The binder covers a surface of helices and loops on the DUF488 domain-containing protein from Agathobacter rectalis, where aromatic side chains lie among lysines and an arginine. All structures and binding effects here are computed, and none comes from experiment.

Target sequence: MALKEIKTGYFAKTKVYSDNGYRPYSISRITPKGCKCGEIKDLAPSWELLKGYKNGMITSGDYTSKYWQMLSSKDVEILLKEKLITLTPEEKGIVLLCYEKNPEDCHRSILASYCNQKFNMKIEEYDLQKDKNINKDEDKDEYEQIELDL

Starting design, a 71-residue minibinder: NSMSAAEMMAMEEKMLDEIVAEKMDKLVEEFMEEMNGNVDPEMKYEFQLNQMAEVLDEGEEELEEIMAALQ

This is the structural model for those sequences.
Amino acid sequence: MALKEIKTGYFAKTKVYSDNGYRPYSISRITPKGCKCGEIKDLAPSWELLKGYKNGMITSGDYTSKYWQMLSSKDVEILLKEKLITLTPEEKGIVLLCYEKNPEDCHRSILASYCNQKFNMKIEEYDLQKDKNINKDEDKDEYEQIELDL
Amino acid sequence: NSMSAAEMMAMEEKMLDEIVAEKMDKLVEEFMEEMNGNVDPEMKYEFQLNQMAEVLDEGEEELEEIMAALQ
């Protein structure tokens, strides 16, 4: 009985994750139409938090602190473990998805840090380099990825 | 009969989720048609990310109109 894993990733690679045994779940306010994934909306930042950051009313540090505080008010461990117990024996784990390609531009990295610190979990970004994905157009234009967290 | 501030905020957040999703879906459909379907997942989701701020502004305006009409 192998322990089930929790990874983070982004929507554009959803099929890669599912093909490799990770059930995808969106943690964004809005899940893209047609994305073959579930949702854990309680882990998404509120519209109020997103607006505050978009409008320049709060810094990225304030955003991190407020999102962390939001997580502390919820049963995050239970939310995640409830998904893990639904997995088939063949599934390796779940992957938590946002829009942003770079995990550091997205709340998913904050969520991972929170869970690793609070629950001694080992959540890390999915390592696409070890993937058998034949997509050779990987990530040449990464330097322009500075986006609002969704 | 009267809602608390917290209950009103939760209802408005759910309504805004739906409004923003519908507006974004329309924009994505238009984008896909404009590109004749030559859009990979990276392009599609990056388009959505780039549009989200404007779609949120438009969605908030629509929500305000809906809430005013319910007065």
């Amino acid at each position: 009985m192998a322990l089930k894993e929790i990874k983070t990733g982004y929507f554009a690679k959803t099929k890669v994750y599912s093909d490799n045994g990770y059930r995808p779940y969106s943690i964004s306010r809005i899940t893209p139409k047609g994305c073959k994934c579930g949702e854990i909306k309680d882990l998404a930042p509120s519209w109020e938090l997103l607006k505050g950051y978009k409008n320049g009313m709060i810094t990225s540090g304030d955003y991190t602190s407020k999102y962390w505080q939001m997580l502390s008010s919820k049963d995050v461990e239970i939310l995640l473990k409830e998904k893990l117990i639904t997995l088939t024996p063949e599934e390796k784990g779940i992957v938590l998805l946002c829009y942003e390609k770079n995990p550091e531009d997205c709340h998913r990295s904050i969520l991972a840090s929170y869970c690793n610190q609070k629950f001694n979990m080992k959540i890390e970004e999915y390592d696409l380099q070890k993937d058998k994905n034949i997509n050779k157009d990987e990530d040449k234009d990464e330097y322009e990825q500075i986006e609002l967290d969704l | 009969n009267s809602m608390s501030a917290a209950e009103m905020m939760a209802m408005e957040e759910k309504m805004l989720d739906e409004i923003v999703a519908e507006k974004m879906d329309k924009l994505v459909e238009e984008f896909m048609e404009e590109m004749n379907g030559n859009v990979d997942p990276e392009m599609k989701y990056e388009f959505q990310l780039n549009q989200m701020a404007e779609v949120l502004d438009e969605g908030e305006e629509e929500l305000e109109e809906i809430m005013a009409a319910l007065q």

The binder's first helix runs past the target's Arg29, Ile30, Lys33 and Trp47. Its second crosses the target's Tyr10 to Lys13, Pro32, Tyr99, Lys51 and Lys54. Swaps always refer to binder positions.

## Variant 1

E13Q, D25Y and D40T together appear to impair predicted binding relative to the start. On the first helix, Gln13 keeps the hydrogen bond to the target's Trp47 backbone but, being neutral, loses the salt bridge to Arg29, a possible cost. Tyr25 rests against the target's Lys33 as aspartate did, and loop position 40 stays uninvolved.

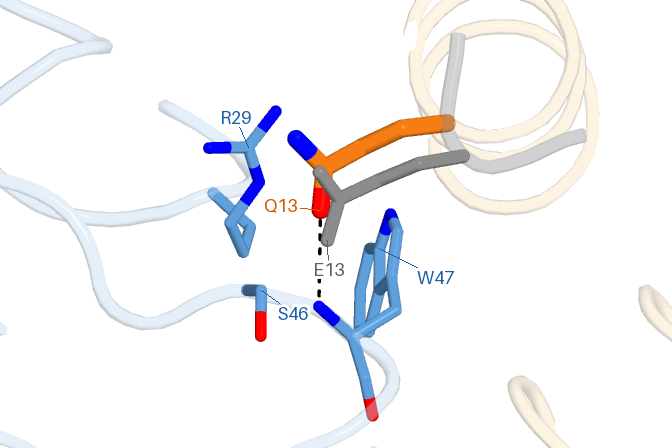
E13Q beside Arg29, Ser46 and Trp47, with the old side chain gray, the new one orange and target residues blue. Dashes in these pictures mark polar contacts in a single prediction; the text counts only contacts that most of the models share.

## Variant 2

Introduce L16F, L49M and N50I and you get a steep decline in predicted binding. Phe16 still meets the target's Trp47, Met49 still meets Tyr99 and Glu100, and position 50 has no lasting partner. Elsewhere, the binder's Glu13 loses its hydrogen bond and Ala53 and Asp57 leave the target's Lys54, suggesting a disturbed fit.

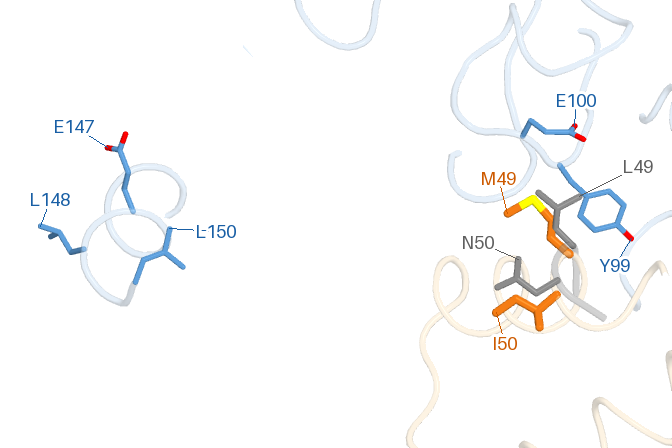
L49M and N50I with the target's Tyr99 and Glu100.

## Variant 3

Note on E29D, Y45F and A53M: predicted binding goes up. Asp29 preserves the salt bridge to the target's Lys33. On the second helix, Phe45 keeps tyrosine's contacts with the target's Phe11, Ala12, Pro32 and Tyr99, while the longer Met53 reaches Lys51 as well as Lys54. The binder's Met52 gains Ile30 and Trp47, and its Asp57 switches from Lys54 to Lys51. Broader nonpolar packing may explain the gain. All three swaps carry forward into the best design so far.

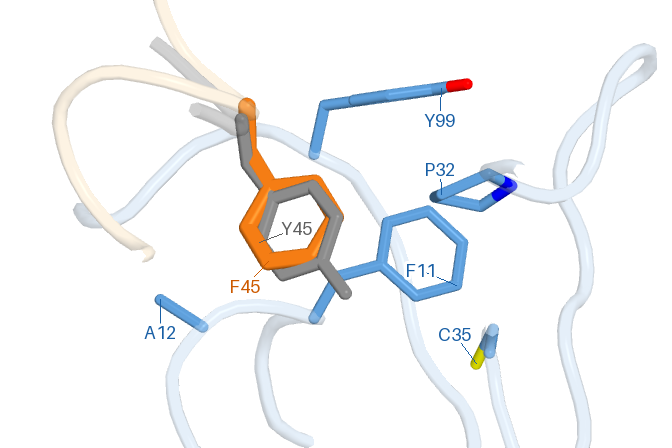
Y45F among the target's Phe11, Ala12, Pro32 and Tyr99.

## Variant 4

E13R, D17F and A21G appear to impair modelled binding severely, leaving no reliable placement. Arg13 puts a positive charge where glutamate paired with the target's Arg29. Phe17 removes the carboxylate that bridged Arg29 and Lys41 and hydrogen-bonded to Trp47. Gly21 gives up the methyl touching the target's Ile30 and may loosen the helix.

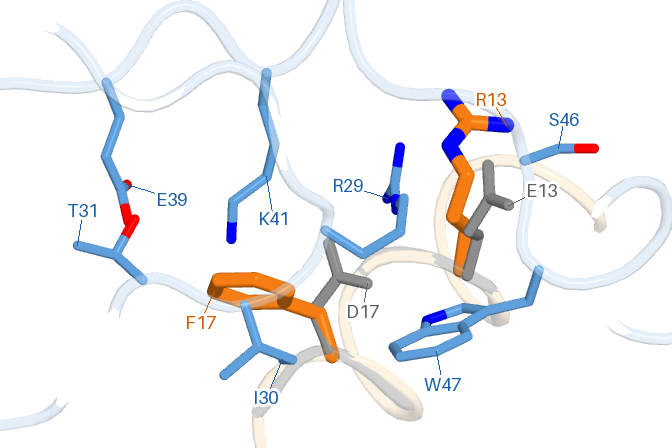
E13R and D17F, overlaid on the earlier pose, near the target's Arg29, Lys41 and Trp47.

## Variant 5

With V20A, E42L and F45W, what you get is a large decline in predicted binding. Ala20 still touches the target's Ile30 and Trp47, but Leu42 trades a hydrogen bond to Tyr10 and contact with Ala12 for Tyr143. Trp45 loses the target's Tyr99. The whole binder shifts, perhaps to accommodate the larger ring.

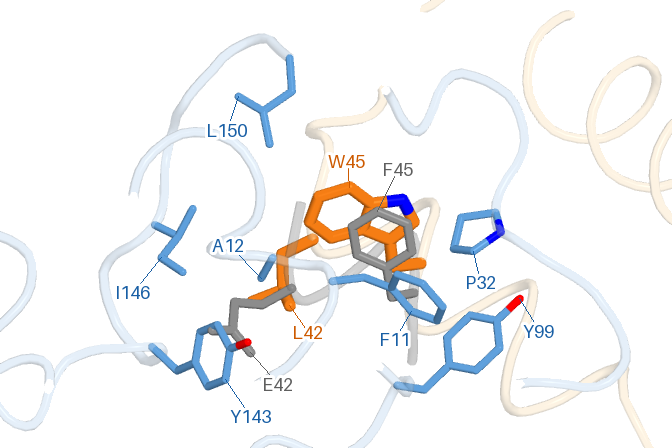
F45W and E42L with the target's Phe11, Ala12, Pro32, Tyr99 and Tyr143.

## Variant 6

Note on E22K, F45Y and L49H: predicted binding stays about level. Tyr45 adds a hydrogen bond to the target's Cys35 backbone and His49 adds one to Glu100, while position 22 remains out of contact. Losses elsewhere, including the bond from the binder's Glu42 to Tyr10, may offset these gains. The swaps are not kept.

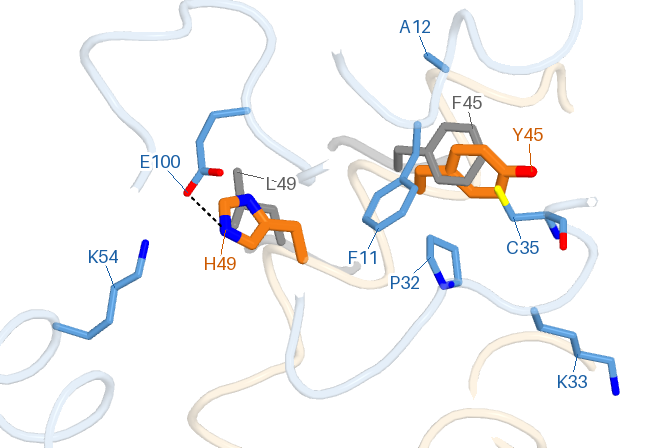
F45Y and L49H near the target's Phe11, Pro32, Cys35 and Glu100.

## Variant 7

F45A, D57S and E60N appear to weaken computed binding greatly. Ala45 only grazes the target's Tyr99, abandoning Phe11, Ala12 and Pro32. Ser57 and Asn60 give up their salt bridges to the target's Lys51, though Asn60 hydrogen-bonds to it. Lost packing and lost charge pairing could both contribute.

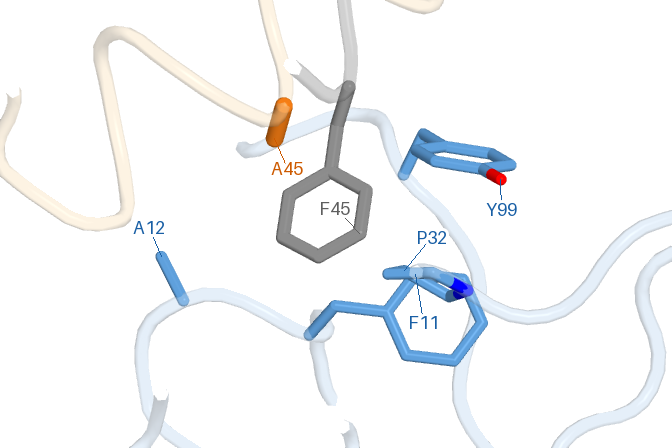
F45A opposite the target's Phe11, Ala12, Pro32 and Tyr99.

## Variant 8

Introduce Q48K, L49A and E60M and predicted binding falls sharply, with no dependable docking position. The binder's Gln48 and Leu49 both lay against the target's Tyr99, and its Glu60 paired with Lys51. Trimming that packing while making the binder more positive plausibly suits this lysine-rich surface poorly.

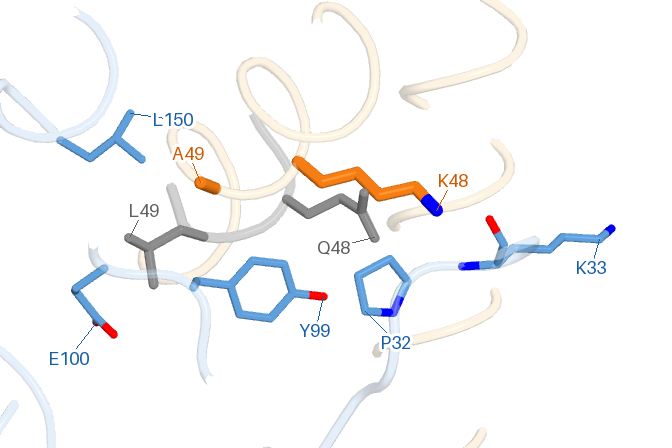
L49A and Q48K near the target's Pro32, Lys33, Tyr99 and Glu100.

## Variant 9

Note on A21K, D25Y and K44S: modelled binding goes up. Lys21 keeps contact with the target's Ile30. Tyr25 adds Pro32 packing and a hydrogen bond to the Thr31 backbone to the existing Lys33 contact. Ser44 removes a positive charge that brushed the target's Lys33. The binder's Phe45 and Gln48 leave Tyr99 for Cys35 and Pro32, respectively.

A closer hold on this target loop may be the benefit, although D25Y also featured in the weaker variant 1 and cannot take sole credit. All three swaps join the best design so far.

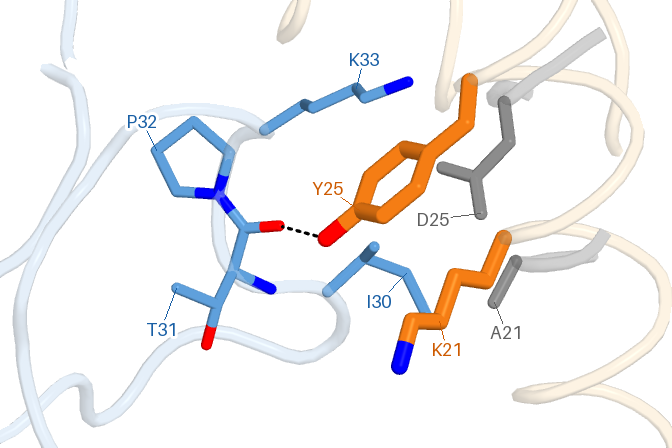
D25Y and A21K along the target's Ile30, Thr31, Pro32 and Lys33.

## Variant 10

D17Q, D40S and F45L appear to impair predicted binding heavily, and the binder's position becomes uncertain. Gln17 cannot form aspartate's salt bridges to the target's Arg29 and Lys41, and Leu45 replaces the ring that spanned Phe11, Ala12, Pro32 and Cys35. Either could matter; position 40 had no steady partner.

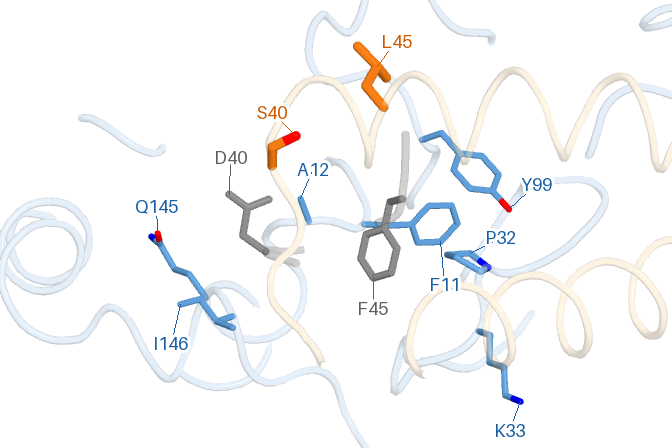
F45L and D40S, overlaid on the earlier pose, with the target's Phe11, Ala12 and Pro32.

## Variant 11

Introduce F45Y, L49N and E54D and you get little shift in predicted binding. Tyr45 retains the ring's packing and hydrogen-bonds to the target's Gly34 and Cys35 backbone. Asn49 keeps Tyr99 and bonds to Glu100, while Asp54 loses a marginal touch on the target's Lys54. The new bonds may only repay the cost of shedding water. Nothing carries forward.

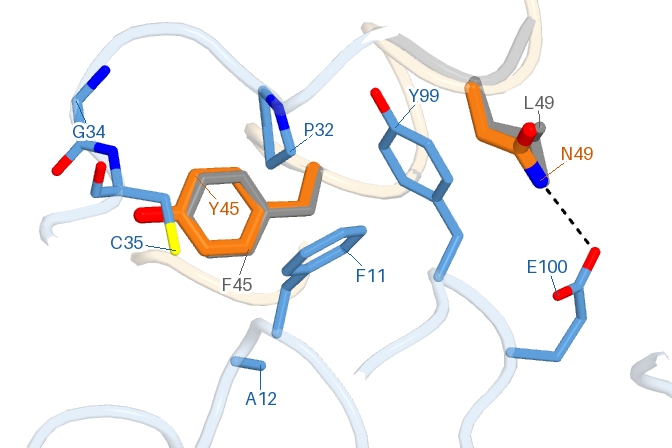
F45Y and L49N with the target's Gly34, Cys35, Tyr99 and Glu100.

## Variant 12

Note on E13Q, V28D and E61V: computed binding stays roughly put. Gln13 reproduces glutamate's contacts with the target's Arg29, Ser46 and Trp47. Unlike in variant 1, Glu13 here has no salt bridge to lose, which may explain the tolerance. Position 28 still just skims the target's Lys33, and position 61 has no stable contact. The swaps are dropped.

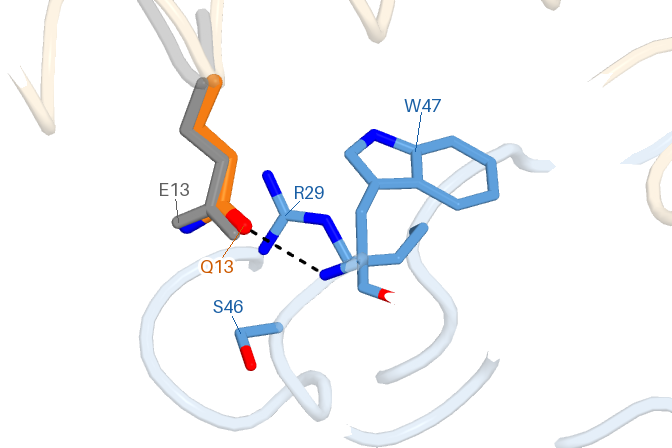
E13Q beside the target's Arg29, Ser46 and Trp47.

## Variant 13

F45Y, L49N and E65P appear to have little effect on predicted binding. Tyr45 again bonds to the target's Gly34 and Cys35 backbone, now also touching Tyr99, and Asn49 again bonds to Glu100. Proline usually disrupts helices, but position 65 lies near the binder's end and off the interface. The best design so far stands.

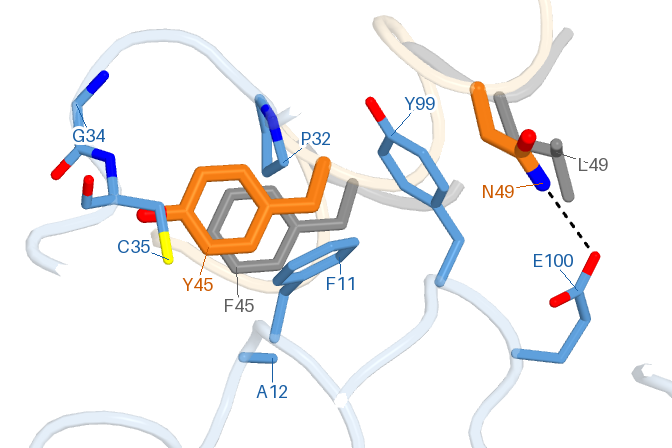
F45Y and L49N among the target's Pro32, Gly34, Cys35, Tyr99 and Glu100.

## Variant 14

With Y25R, F45T and Q48L, you get a major decline in modelled binding and no trustworthy arrangement. All three original residues touched the target's Pro32, and Tyr25 and Gln48 hydrogen-bonded to the backbone on either side of it. Removing both rings and the amide probably undoes that hold.

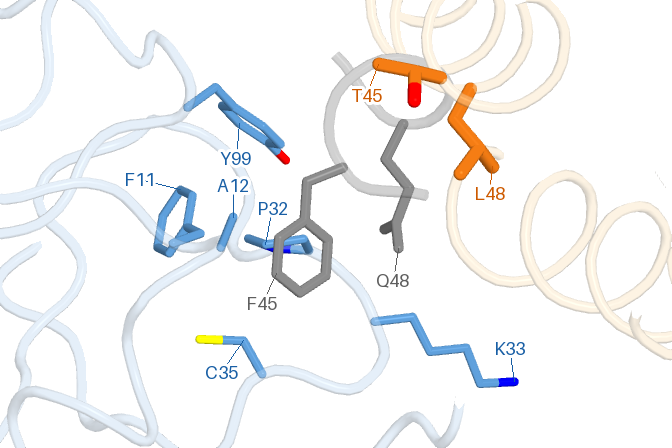
F45T and Q48L, overlaid on the earlier pose, near the target's Phe11, Pro32 and Lys33.

## Variant 15

Note on E13V, P41D and L49T: predicted binding goes far down, with no clear placement. Valine's side chain cannot supply Glu13's hydrogen bond to the target's Trp47 backbone. The binder also replaces Pro41, which met Ala12, and Leu49, which met Tyr99. Valine and threonine are both less suited to helices, another possible factor.

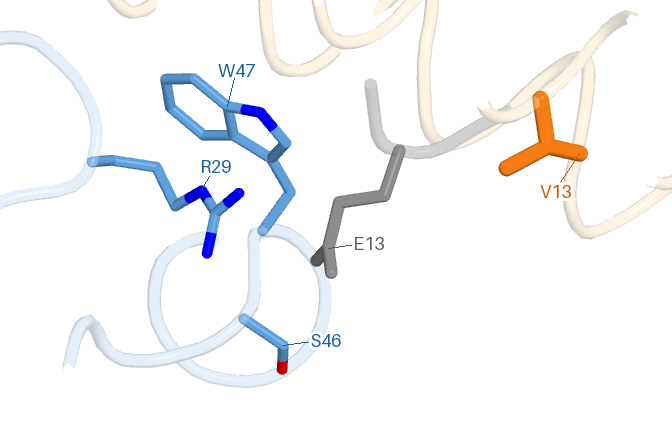
E13V, overlaid on the earlier pose, by the target's Arg29, Ser46 and Trp47.

## Variant 16

L16E, P41L and F45Y appear to impair predicted binding drastically, leaving the pose unresolved. Glu16 puts a charge where leucine lay against the target's Trp47, and Leu41 replaces the rigid proline against Ala12. Since other variants tolerate Tyr45, these two are the likelier causes.

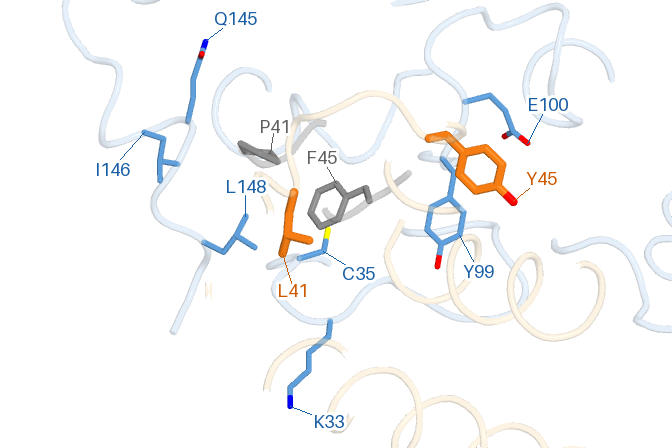
F45Y and P41L, overlaid on the earlier pose, with the target's Lys33, Cys35 and Tyr99.

## Variant 17

Introduce E13N, F45Q and D57W and predicted binding hardly shifts. Asn13 leaves the target's Arg29 but keeps the Trp47 backbone bond and adds one to Glu48. Gln45 gives up Pro32 and Cys35 yet hydrogen-bonds to the backbone of the target's Phe11, Ala12 and Tyr99, perhaps compensating for the missing ring. Trp57 loses only a faint contact with Lys51. These swaps are not retained.

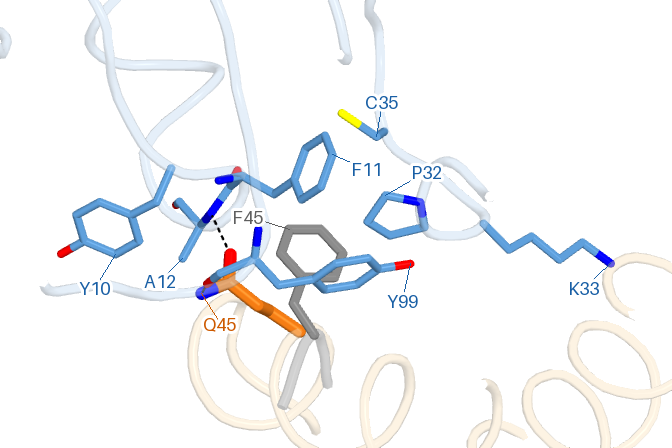
F45Q among the target's Phe11, Ala12, Pro32 and Tyr99.

## The overall design

The best design overall is variant 9, carrying A21K, D25Y, E29D, K44S, Y45F and A53M. It is predicted to bind better than the start, with a confidently modelled interface.

Final sequence: NSMSAAEMMAMEEKMLDEIVKEKMYKLVDEFMEEMNGNVDPEMSFEFQLNQMMEVLDEGEEELEEIMAALQ

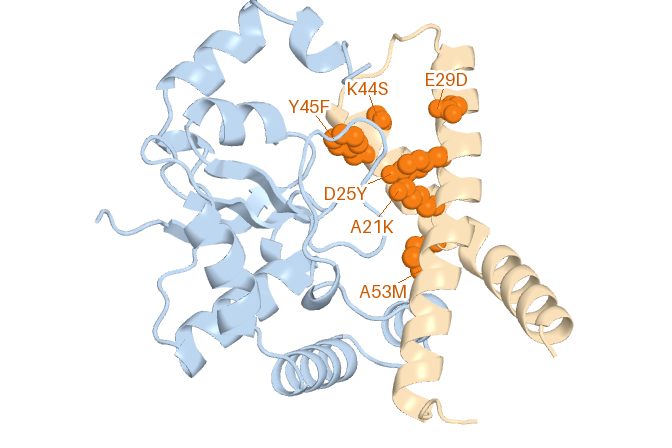
The final complex, with the target pale blue, the binder pale orange and side chains changed from the start as orange spheres.

## What the target wants

Because swaps come in groups, these preferences are inferences. Around the target's Trp47, the predictions favor nonpolar binder residues (Leu16, Val20, Met52 and Leu56) and a hydrogen-bonding side chain at 13: glutamate, or in the final background glutamine or asparagine. They favor Asp17 facing Arg29 and Lys41, with acids at binder positions 29 and 60 facing Lys33 and Lys51.

The target's loop around Pro32 is best served by Tyr25, Gln48 and phenylalanine or tyrosine at 45, where glutamine can also work. The binder's Pro41 and Glu42 cover Ala12 and Tyr10, and its Met53 covers Leu50 and Lys54. Against the target's Tyr99, position 49 accepts leucine, or histidine or asparagine alongside Tyr45.

The predictions disfavor combinations that remove Asp17, replace Leu16 or Pro41, put arginine or valine at 13, or put alanine, threonine, leucine or tryptophan at 45. Extra hydrogen bonds do not by themselves ensure a predicted gain.